Scientist: What surface of the target does this binder cover?

Colleague: A largely acidic patch of helix and loop, with a few basic and nonpolar side chains mixed in. The target is high affinity cGMP-specific 3',5'-cyclic phosphodiesterase 9 from Eumetazoa, possibly just one domain of it. All structures and effects here are computed rather than measured, with each effect resting on how a structure prediction model scores the interface.

Scientist: The target sequence is MATKIIYFVVDGKNEQAEFRSDDFSDDLKETFRSAAEAGPHDILKLYNVKGNLVNISPRLPENTPQTRYKLEVVATQCNGTELGVDFSAIEAR

The starting antibody Fv is VH: EVQLVESGGGLVQPKGSLKLSCAASGFTFKDDIMNWVRQAPGKGLEWVARIVILRNGAVTYYADSVKDRFTISRDDSQSMLYLQMNNLKTEDTAMYYCVRRNFDYWGQGTSVTVSS VL: DIQMTQSPASLSASVGETVTITCRASGNIGDDLAWFQQKQGKSPQLLVYNGDGLADGVPSRFSGSGSGTQYSLKINSLQPEDFGSYYCQHTLNFPLTFGGGTKLEIK

Computed backbone of the complex, before any changes:
């Protein structure tokens, strides 16, 4: 499967992530969540250079270090933000 | 040339425990995502568990039917995937498959029978 | 959790026929859908990923289609080696649930 590199910025830090075209959307989201040090219930929003919201999925267009996506973390207040939280409850909503 | 070889299946009594192993070769196992999938005799497929390696550790996912009883783990130095199964029930009787990343390679399976 | 409802549960067809198997998700899965073939006594094999992508080595007589909550696997001009069981699976989020399967038998 073809490998992509996605360049993005989160909290003013330049980042990059490598993934394959057949990777699962939730695995990509977890990669972004890890890079952002976001909580398990935080909402991730990804914007292109034009400021348009783009979908976090394996079909995400490749970009360059000069055209970084902006990753925004929208914090949520939830009781299950610490150890012992079932990660399977994080995704669907 | 990718190979996934499961082992450790067998006959076990209800409430017993069993540890399945999967030996991986022919690809870079370190940091790759891995799954367990099972199939009860004459029935369909059920995803059981997934392990994802991130910069700061592993994230594990489980089907509700096995949560708190099964633990997926790995040893990247030996290219081994594991499934620790505790408090086994008769409905856990199945062929258990080791499955790579995005379900593109499946092992041949190891059979688990839970019976009094 | 997203449930996958697969139909039909079984299907009889002759070599040379075209068949369609369907899968319905309980919610929008955004083309995060895979199809698998399992021949009797063998492990499953990936046929289709991302709704319509053919896995390496899969004959072009197989095609995936659909969007949103409804997806189909079409097999044109059935061959003897196509008989077996077929499963869909959503890959949007966890748990990764499979459809109940379709057994494709020779008529």
């Amino acid at each position: 499967m073809a490998t992509k590199i996605i360049y993005f910025v989160v909290d003013g830090k330049n980042e990059q992530a490598e993934f394959r075209s057949d990777d699962f959307s939730d695995d990509l989201k977890e990669t972004f969540r890890s890079a952002a040090e976001a909580g398990p219930h935080d909402i991730l929003k990804l914007y292109n250079v034009k400021g348009n919201l783009v979908n976090i999925s394996p079909r995400l267009p490749e970009n360059t270090p000069q055209t970084r996506y902006k990753l925004e973390v929208v914090a949520t207040q939830c009781n299950g933000t610490e150890l012992g939280v079932d990660f399977s409850a994080i995704e669907a909503r | 040339e990718v190979q996934l070889v499961e082992s450790g299946g067998g006959l076990v009594q209800p409430k017993g425990s069993l540890k399945l192993s999967c030996a991986a070769s022919g690809f870079t196992f370190k940091d790759d995502i891995m799954n367990w999938v099972r199939q009860a005799p004459g029935k369909g497929l059920e995803w059981v568990a997934r392990i994802v390696i991130l910069r700061n550790g592993a994230v594990t996912y489980y089907a509700d039917s096995v949560k708190d009883r099964f633990t997926i783990s790995r040893d990247d130095s030996q290219s081994m995937l594991y499934l620790q199964m505790n408090n086994l029930k008769t409905e856990d009787t199945a062929m258990y498959y080791c499955v790579r990343r995005n379900f593109d390679y499946w092992g041949q399976g190891t059979s688990v029978t839970v019976s009094s | 959790d997203i449930q996958m409802t697969q139909s039909p549960a079984s299907l009889s067809a002759s070599v040379g026929e075209t068949v369609t198997i369907t899968c319905r998700a309980s919610g929008n899965i955004g083309d995060d859908l895979a199809w698998f073939q399992q021949k009797q006594g063998k492990s499953p094999q990936l046929l289709v990923y991302n709704g319509d992508g053919l896995a390496d080595g899969v004959p072009s007589r197989f095609s995936g289609s659909g969007s949103g909550t409804q997806y189909s696997l079409k097999i044109n001009s059935l061959q003897p080696e196509d008989f077996g069981s077929y499963y869909c699976q959503h890959t949007l989020n966890f748990p990764l649930t499979f459809g109940g399967g379709t057994k494709l038998e020779i008529k």

Numbering is sequential along each chain. H: and L: mark the binder's heavy and light chains, and target residues have no prefix. What does L:p.Tyr49Leu do?

Colleague: It is inferior to the start by the score. It replaces an aromatic framework residue with a smaller aliphatic one. Neither design is placed reliably on the target, so contacts cannot explain the difference.

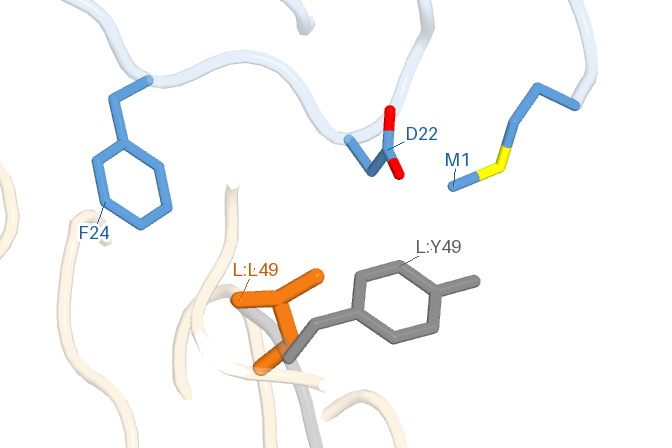
The change L:p.Tyr49Leu near target Met1, Asp22 and Phe24, with the old side chain gray, the new one orange and target residues blue. These views use one predicted model apiece and draw its polar contacts as dashes; some don't hold up in repeat predictions, and the text doesn't count them.

Scientist: What about L:p.Leu92Tyr with L:p.Phe94Ile, in CDR-L3?

Colleague: That candidate comes out behind in the prediction. One position gains a ring and the other loses one, but the binding mode stays uncertain, and their effects cannot be separated.

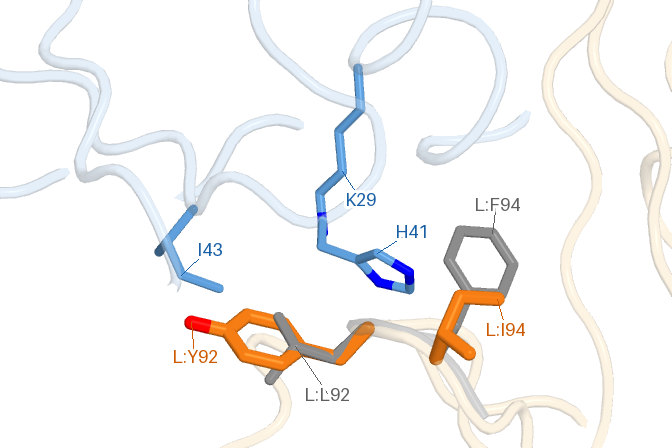
The changes L:p.Leu92Tyr and L:p.Phe94Ile near target Lys29, His41 and Ile43, with the old binder laid onto the new pose.

Scientist: And H:p.Arg101Lys, in CDR-H3?

Colleague: It is expected to hurt. Lysine keeps the charge but gives up arginine's broad, hydrogen-bonding guanidinium group. With no dependable placement for either design, I cannot tie that to a contact.

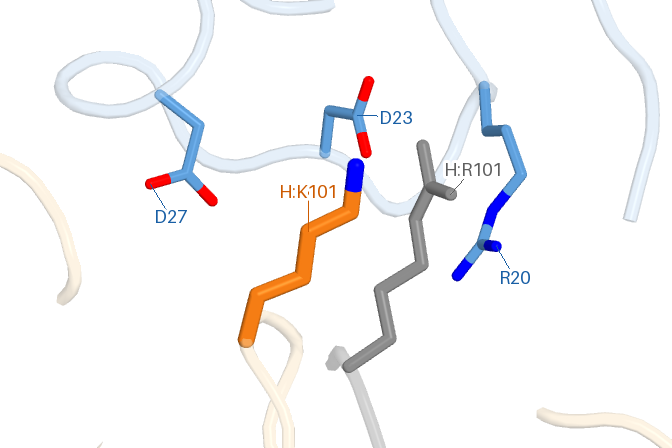
The change H:p.Arg101Lys near target Arg20, Asp23 and Asp27.

Scientist: How does H:p.Asn102Ser fare, next door?

Colleague: Predicted binding is improved, and this becomes the running best. The model now settles on an arrangement, in which H:Ser102 hydrogen-bonds to Asp22 and rests against Asp22 and Phe24. A small hydroxyl side chain may fit where asparagine's longer amide does not.

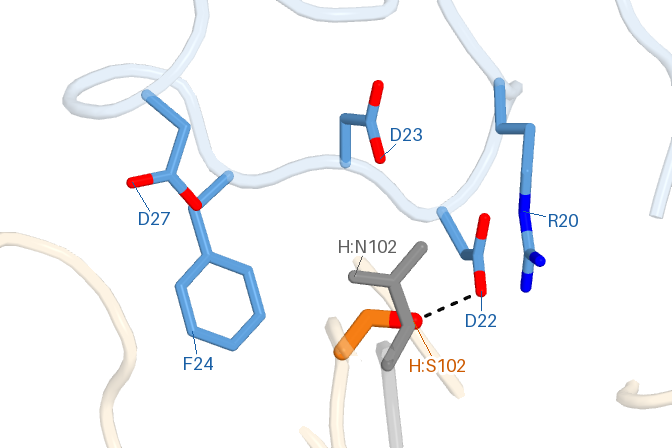
The change H:p.Asn102Ser near target Arg20, Asp22, Asp23, Phe24 and Asp27.

Scientist: Building on that, what about H:p.Val52Asp with L:p.Asp31Phe?

Colleague: The pair falls far behind in the prediction, and the placement becomes uncertain again. In the running best, H:Val52 in CDR-H2 grazes Asp27, while L:Asp31 in CDR-L1 forms a salt bridge with Arg59. One change puts a negative charge beside another, and the other removes a charge pair. Either could be responsible.

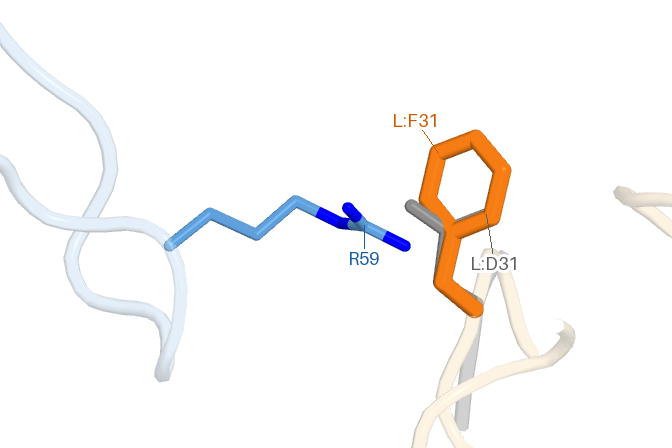
The change L:p.Asp31Phe near target Arg59, with the variant laid onto the earlier design's pose.

Scientist: What does H:p.Arg50Tyr do in CDR-H2?

Colleague: It is expected to hurt badly. H:Arg50 lies against Phe24 and forms a salt bridge with Asp27, whereas the tyrosine candidate has no reliable pose. A ring could offer packing but no positive charge, which suggests that the salt bridge matters.

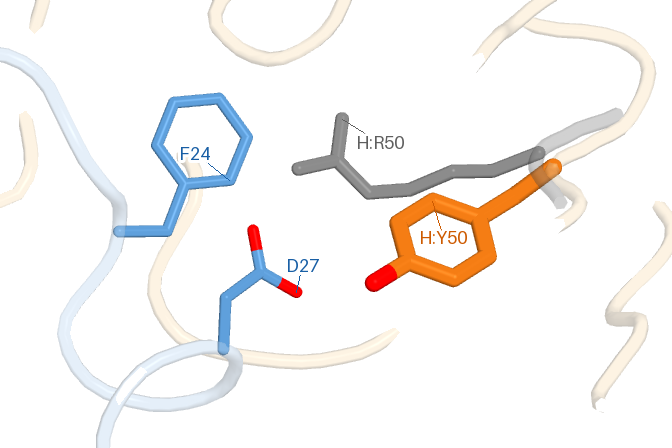
The change H:p.Arg50Tyr near target Phe24 and Asp27, with the variant laid onto the earlier design's pose.

Scientist: And H:p.Ser102Gly?

Colleague: Predicted binding is sharply reduced, and the model loses confidence in the complex. Glycine has no side chain to bond with Asp22 or touch Phe24, and it may loosen the loop. Smallness alone does not seem to account for serine's advantage.

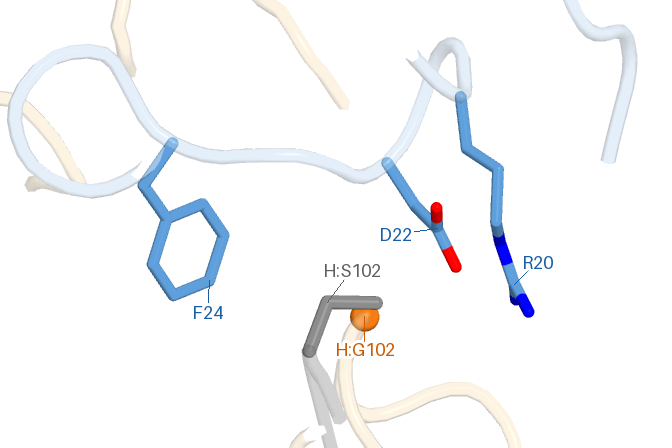
The change H:p.Ser102Gly near target Arg20, Asp22 and Phe24.

Scientist: How about H:p.Arg100Leu, also in CDR-H3?

Colleague: It is far inferior by the score, with no settled placement. The contacts do not explain this: H:Arg100 sits near the like-charged Arg20, so removing its charge might have brought relief. Perhaps it supports the loop's shape or is drawn to the acidic surface more broadly.

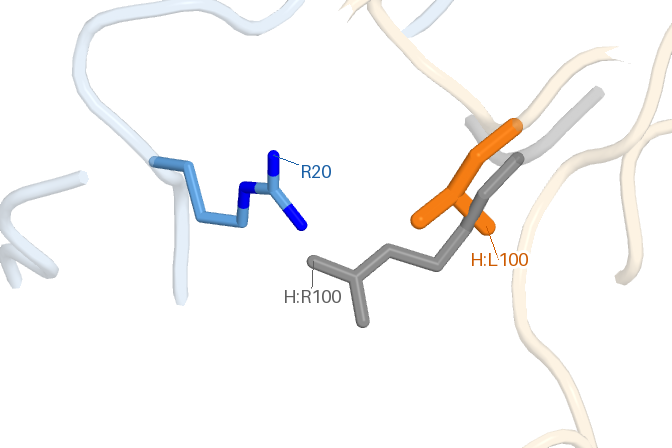
The change H:p.Arg100Leu near target Arg20.

Scientist: What happens with H:p.Arg101Tyr?

Colleague: It comes out far behind, again without a trustworthy pose. H:Arg101 lies against Arg20 despite their like charges, and forms a salt bridge with Asp23 that tyrosine cannot make. Since lysine also trails, though in the starting design, I infer that arginine's shape matters along with its charge.

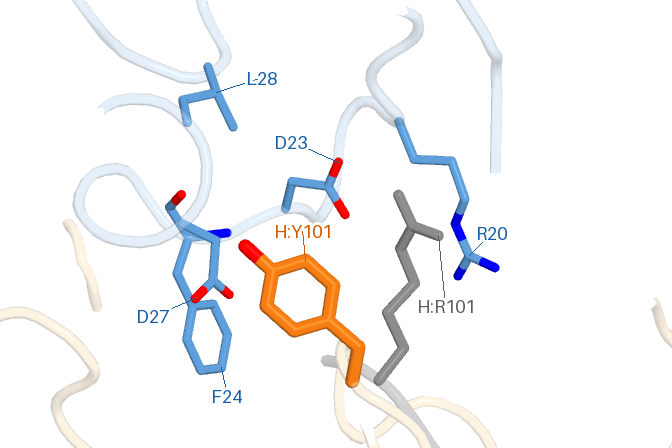
The change H:p.Arg101Tyr near target Arg20, Asp23, Phe24, Asp27 and Leu28, with the variant laid onto the earlier design's pose.

Scientist: And H:p.Ser102Asp?

Colleague: The prediction puts it far behind, and the binder has no clear position. A carboxylate replaces the hydroxyl next to Asp22, probably trading a hydrogen bond for repulsion. Taken with asparagine and glycine, this points to a site suited to a small, neutral hydrogen-bond donor.

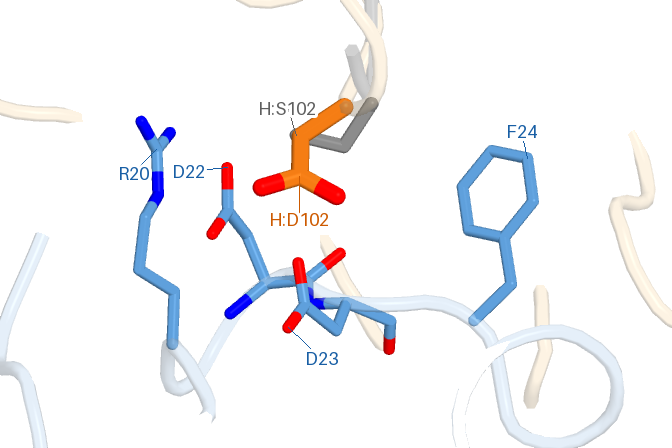
The change H:p.Ser102Asp near target Arg20, Asp22, Asp23 and Phe24, with the variant laid onto the earlier design's pose.

Scientist: What does H:p.Arg55Lys do in CDR-H2?

Colleague: Predicted binding is essentially unchanged, so the running best keeps arginine. H:Arg55 forms a salt bridge with Glu15 and leans on Ala35, while lysine holds no lasting contact. Those interactions seem to contribute little in this design.

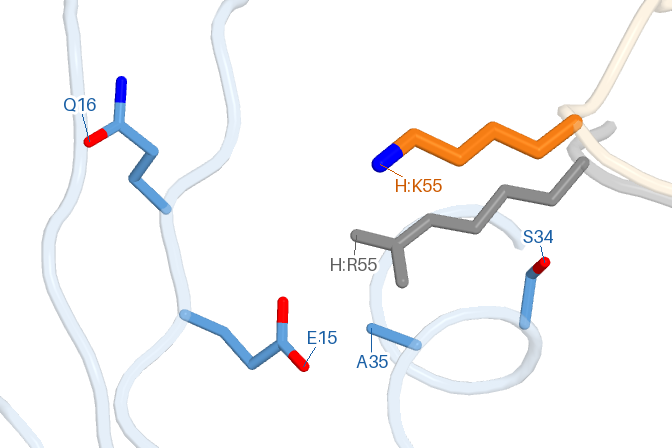
The change H:p.Arg55Lys near target Glu15, Gln16, Ser34 and Ala35.

Scientist: How do L:p.Thr91Ile and L:p.Phe94Asp fare together?

Colleague: They are expected to hurt greatly, and leave the pose in doubt. In the running best, L:Thr91 rests against Phe24, and L:Phe94 only brushes Asp26. Isoleucine might crowd Phe24, and aspartate might repel Asp26, but this candidate cannot distinguish the two.

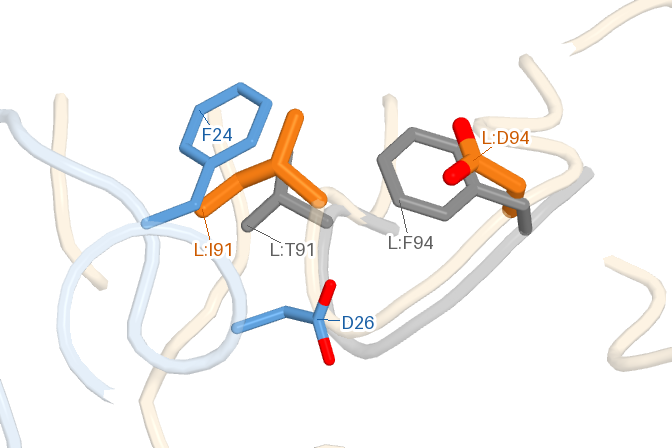
The changes L:p.Thr91Ile and L:p.Phe94Asp near target Phe24 and Asp26, with the variant laid onto the earlier design's pose.

Scientist: What about L:p.Phe94Arg?

Colleague: It is superior by the score and joins H:Ser102 in the running best. Where phenylalanine hardly reaches Asp26, arginine forms salt bridges with both Asp26 and Asp27. A long, positive side chain seems to suit this acidic helix, enough to outweigh the loss of packing between L:Asp56 and Met1.

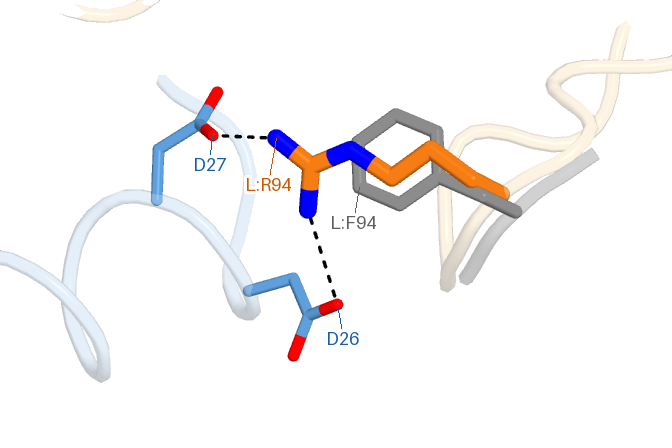
The change L:p.Phe94Arg near target Asp26 and Asp27.

Scientist: And H:p.Leu54Tyr with L:p.Leu96Phe?

Colleague: The pair comes out ahead, and both changes are carried forward. In CDR-H2, H:Leu54 lies against Glu30 and Ser34. Tyrosine keeps that packing, extends it to Arg33 and adds a hydrogen bond to Glu30. In CDR-L3, L:Phe96 keeps leucine's contact with Phe24 and also reaches Asp26.

Nearby, H:Val52 now meets Glu30, and H:Arg55 gains hydrogen bonds involving backbone at Ser34 and Ala35, while H:Ile33 loses touch with Asp27. The larger rings may fill the interface better, but neither can be credited alone.

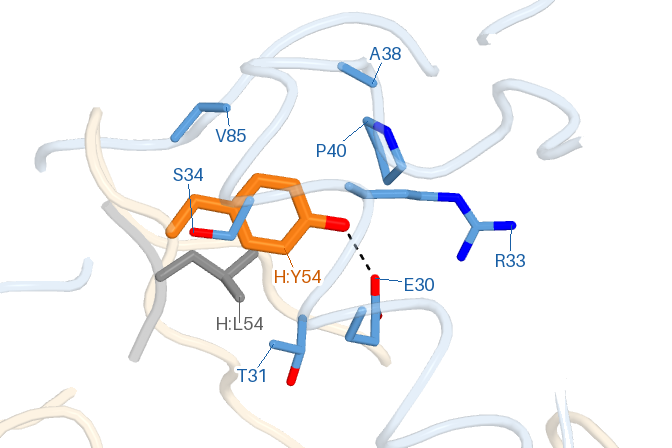
The change H:p.Leu54Tyr near target Glu30, Thr31, Arg33, Ser34, Ala38, Pro40 and Val85.

Scientist: What does H:p.Arg55Lys do when paired with L:p.Asp32Asn?

Colleague: Predicted binding is reduced. H:Lys55 merely skims Glu37, giving up arginine's salt bridge to Glu15 and its contacts with Ser34 and Ala35. In CDR-L1, L:Asn32 keeps aspartate's hydrogen bonds to the side chain and backbone of Ser25, but its packing shifts from Ser25 to Pro58. H:Tyr61 also parts from Pro40, and H:Ser102 from Phe24.

Lysine's earlier neutral result might implicate the asparagine, but H:Arg55 has more contacts to lose now, so the cause remains open.

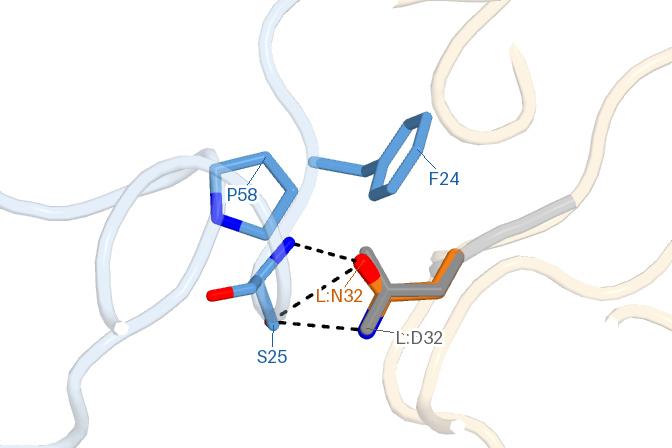
The change L:p.Asp32Asn near target Phe24, Ser25 and Pro58.

Scientist: And L:p.Asp32Leu?

Colleague: By the score it is far inferior. Leucine touches Pro58 but loses aspartate's hydrogen bonds and packing with Ser25. Across the interface, H:Tyr54 loses its bond to Glu30 and its contact with Arg33, and H:Val52 leaves Glu30. New contacts with Asp27, from H:Ile33 and L:Arg94, do not compensate. I infer that polar bonding to Ser25 helps hold the binder in position.

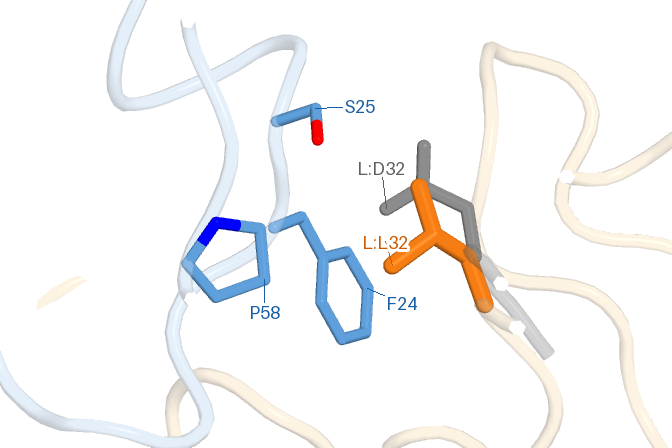
The change L:p.Asp32Leu near target Phe24, Ser25 and Pro58.

Scientist: Which design is best overall?

Colleague: The one carrying H:p.Asn102Ser, L:p.Phe94Arg, H:p.Leu54Tyr and L:p.Leu96Phe. It comes out far ahead of the start, although its predicted interface is only moderately confident.

Its sequence is VH: EVQLVESGGGLVQPKGSLKLSCAASGFTFKDDIMNWVRQAPGKGLEWVARIVIYRNGAVTYYADSVKDRFTISRDDSQSMLYLQMNNLKTEDTAMYYCVRRSFDYWGQGTSVTVSS VL: DIQMTQSPASLSASVGETVTITCRASGNIGDDLAWFQQKQGKSPQLLVYNGDGLADGVPSRFSGSGSGTQYSLKINSLQPEDFGSYYCQHTLNRPFTFGGGTKLEIK

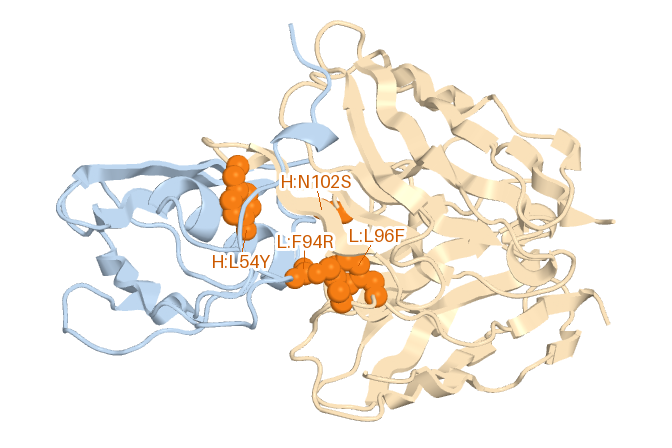
The whole final complex, with the target pale blue, the binder pale orange and the side chains that differ from the start as orange spheres.

Scientist: So what does this target want from a binder?

Colleague: The predictions favor arginines facing its acidic residues: H:Arg50 at Asp27, H:Arg101 at Asp23, and L:Arg94, which pairs with Asp26 and Glu30 in the final model. They also favor keeping H:Arg100, for unclear reasons. Short polar side chains suit two sites, H:Ser102 beside Asp22 and L:Asp32 at Ser25.

The rings of H:Tyr54 along the helix and L:Phe96 against Phe24 are favored as a pair. L:Asp31 complements Arg59, though its contribution is never isolated. Heavy-chain framework residues also meet Ala89 and Glu91, but no candidate tests them.

The predictions argue against adding negative charge beside the acidic residues, replacing the central arginines with uncharged side chains, or stripping the hydrogen-bonding groups from H:Ser102 and L:Asp32.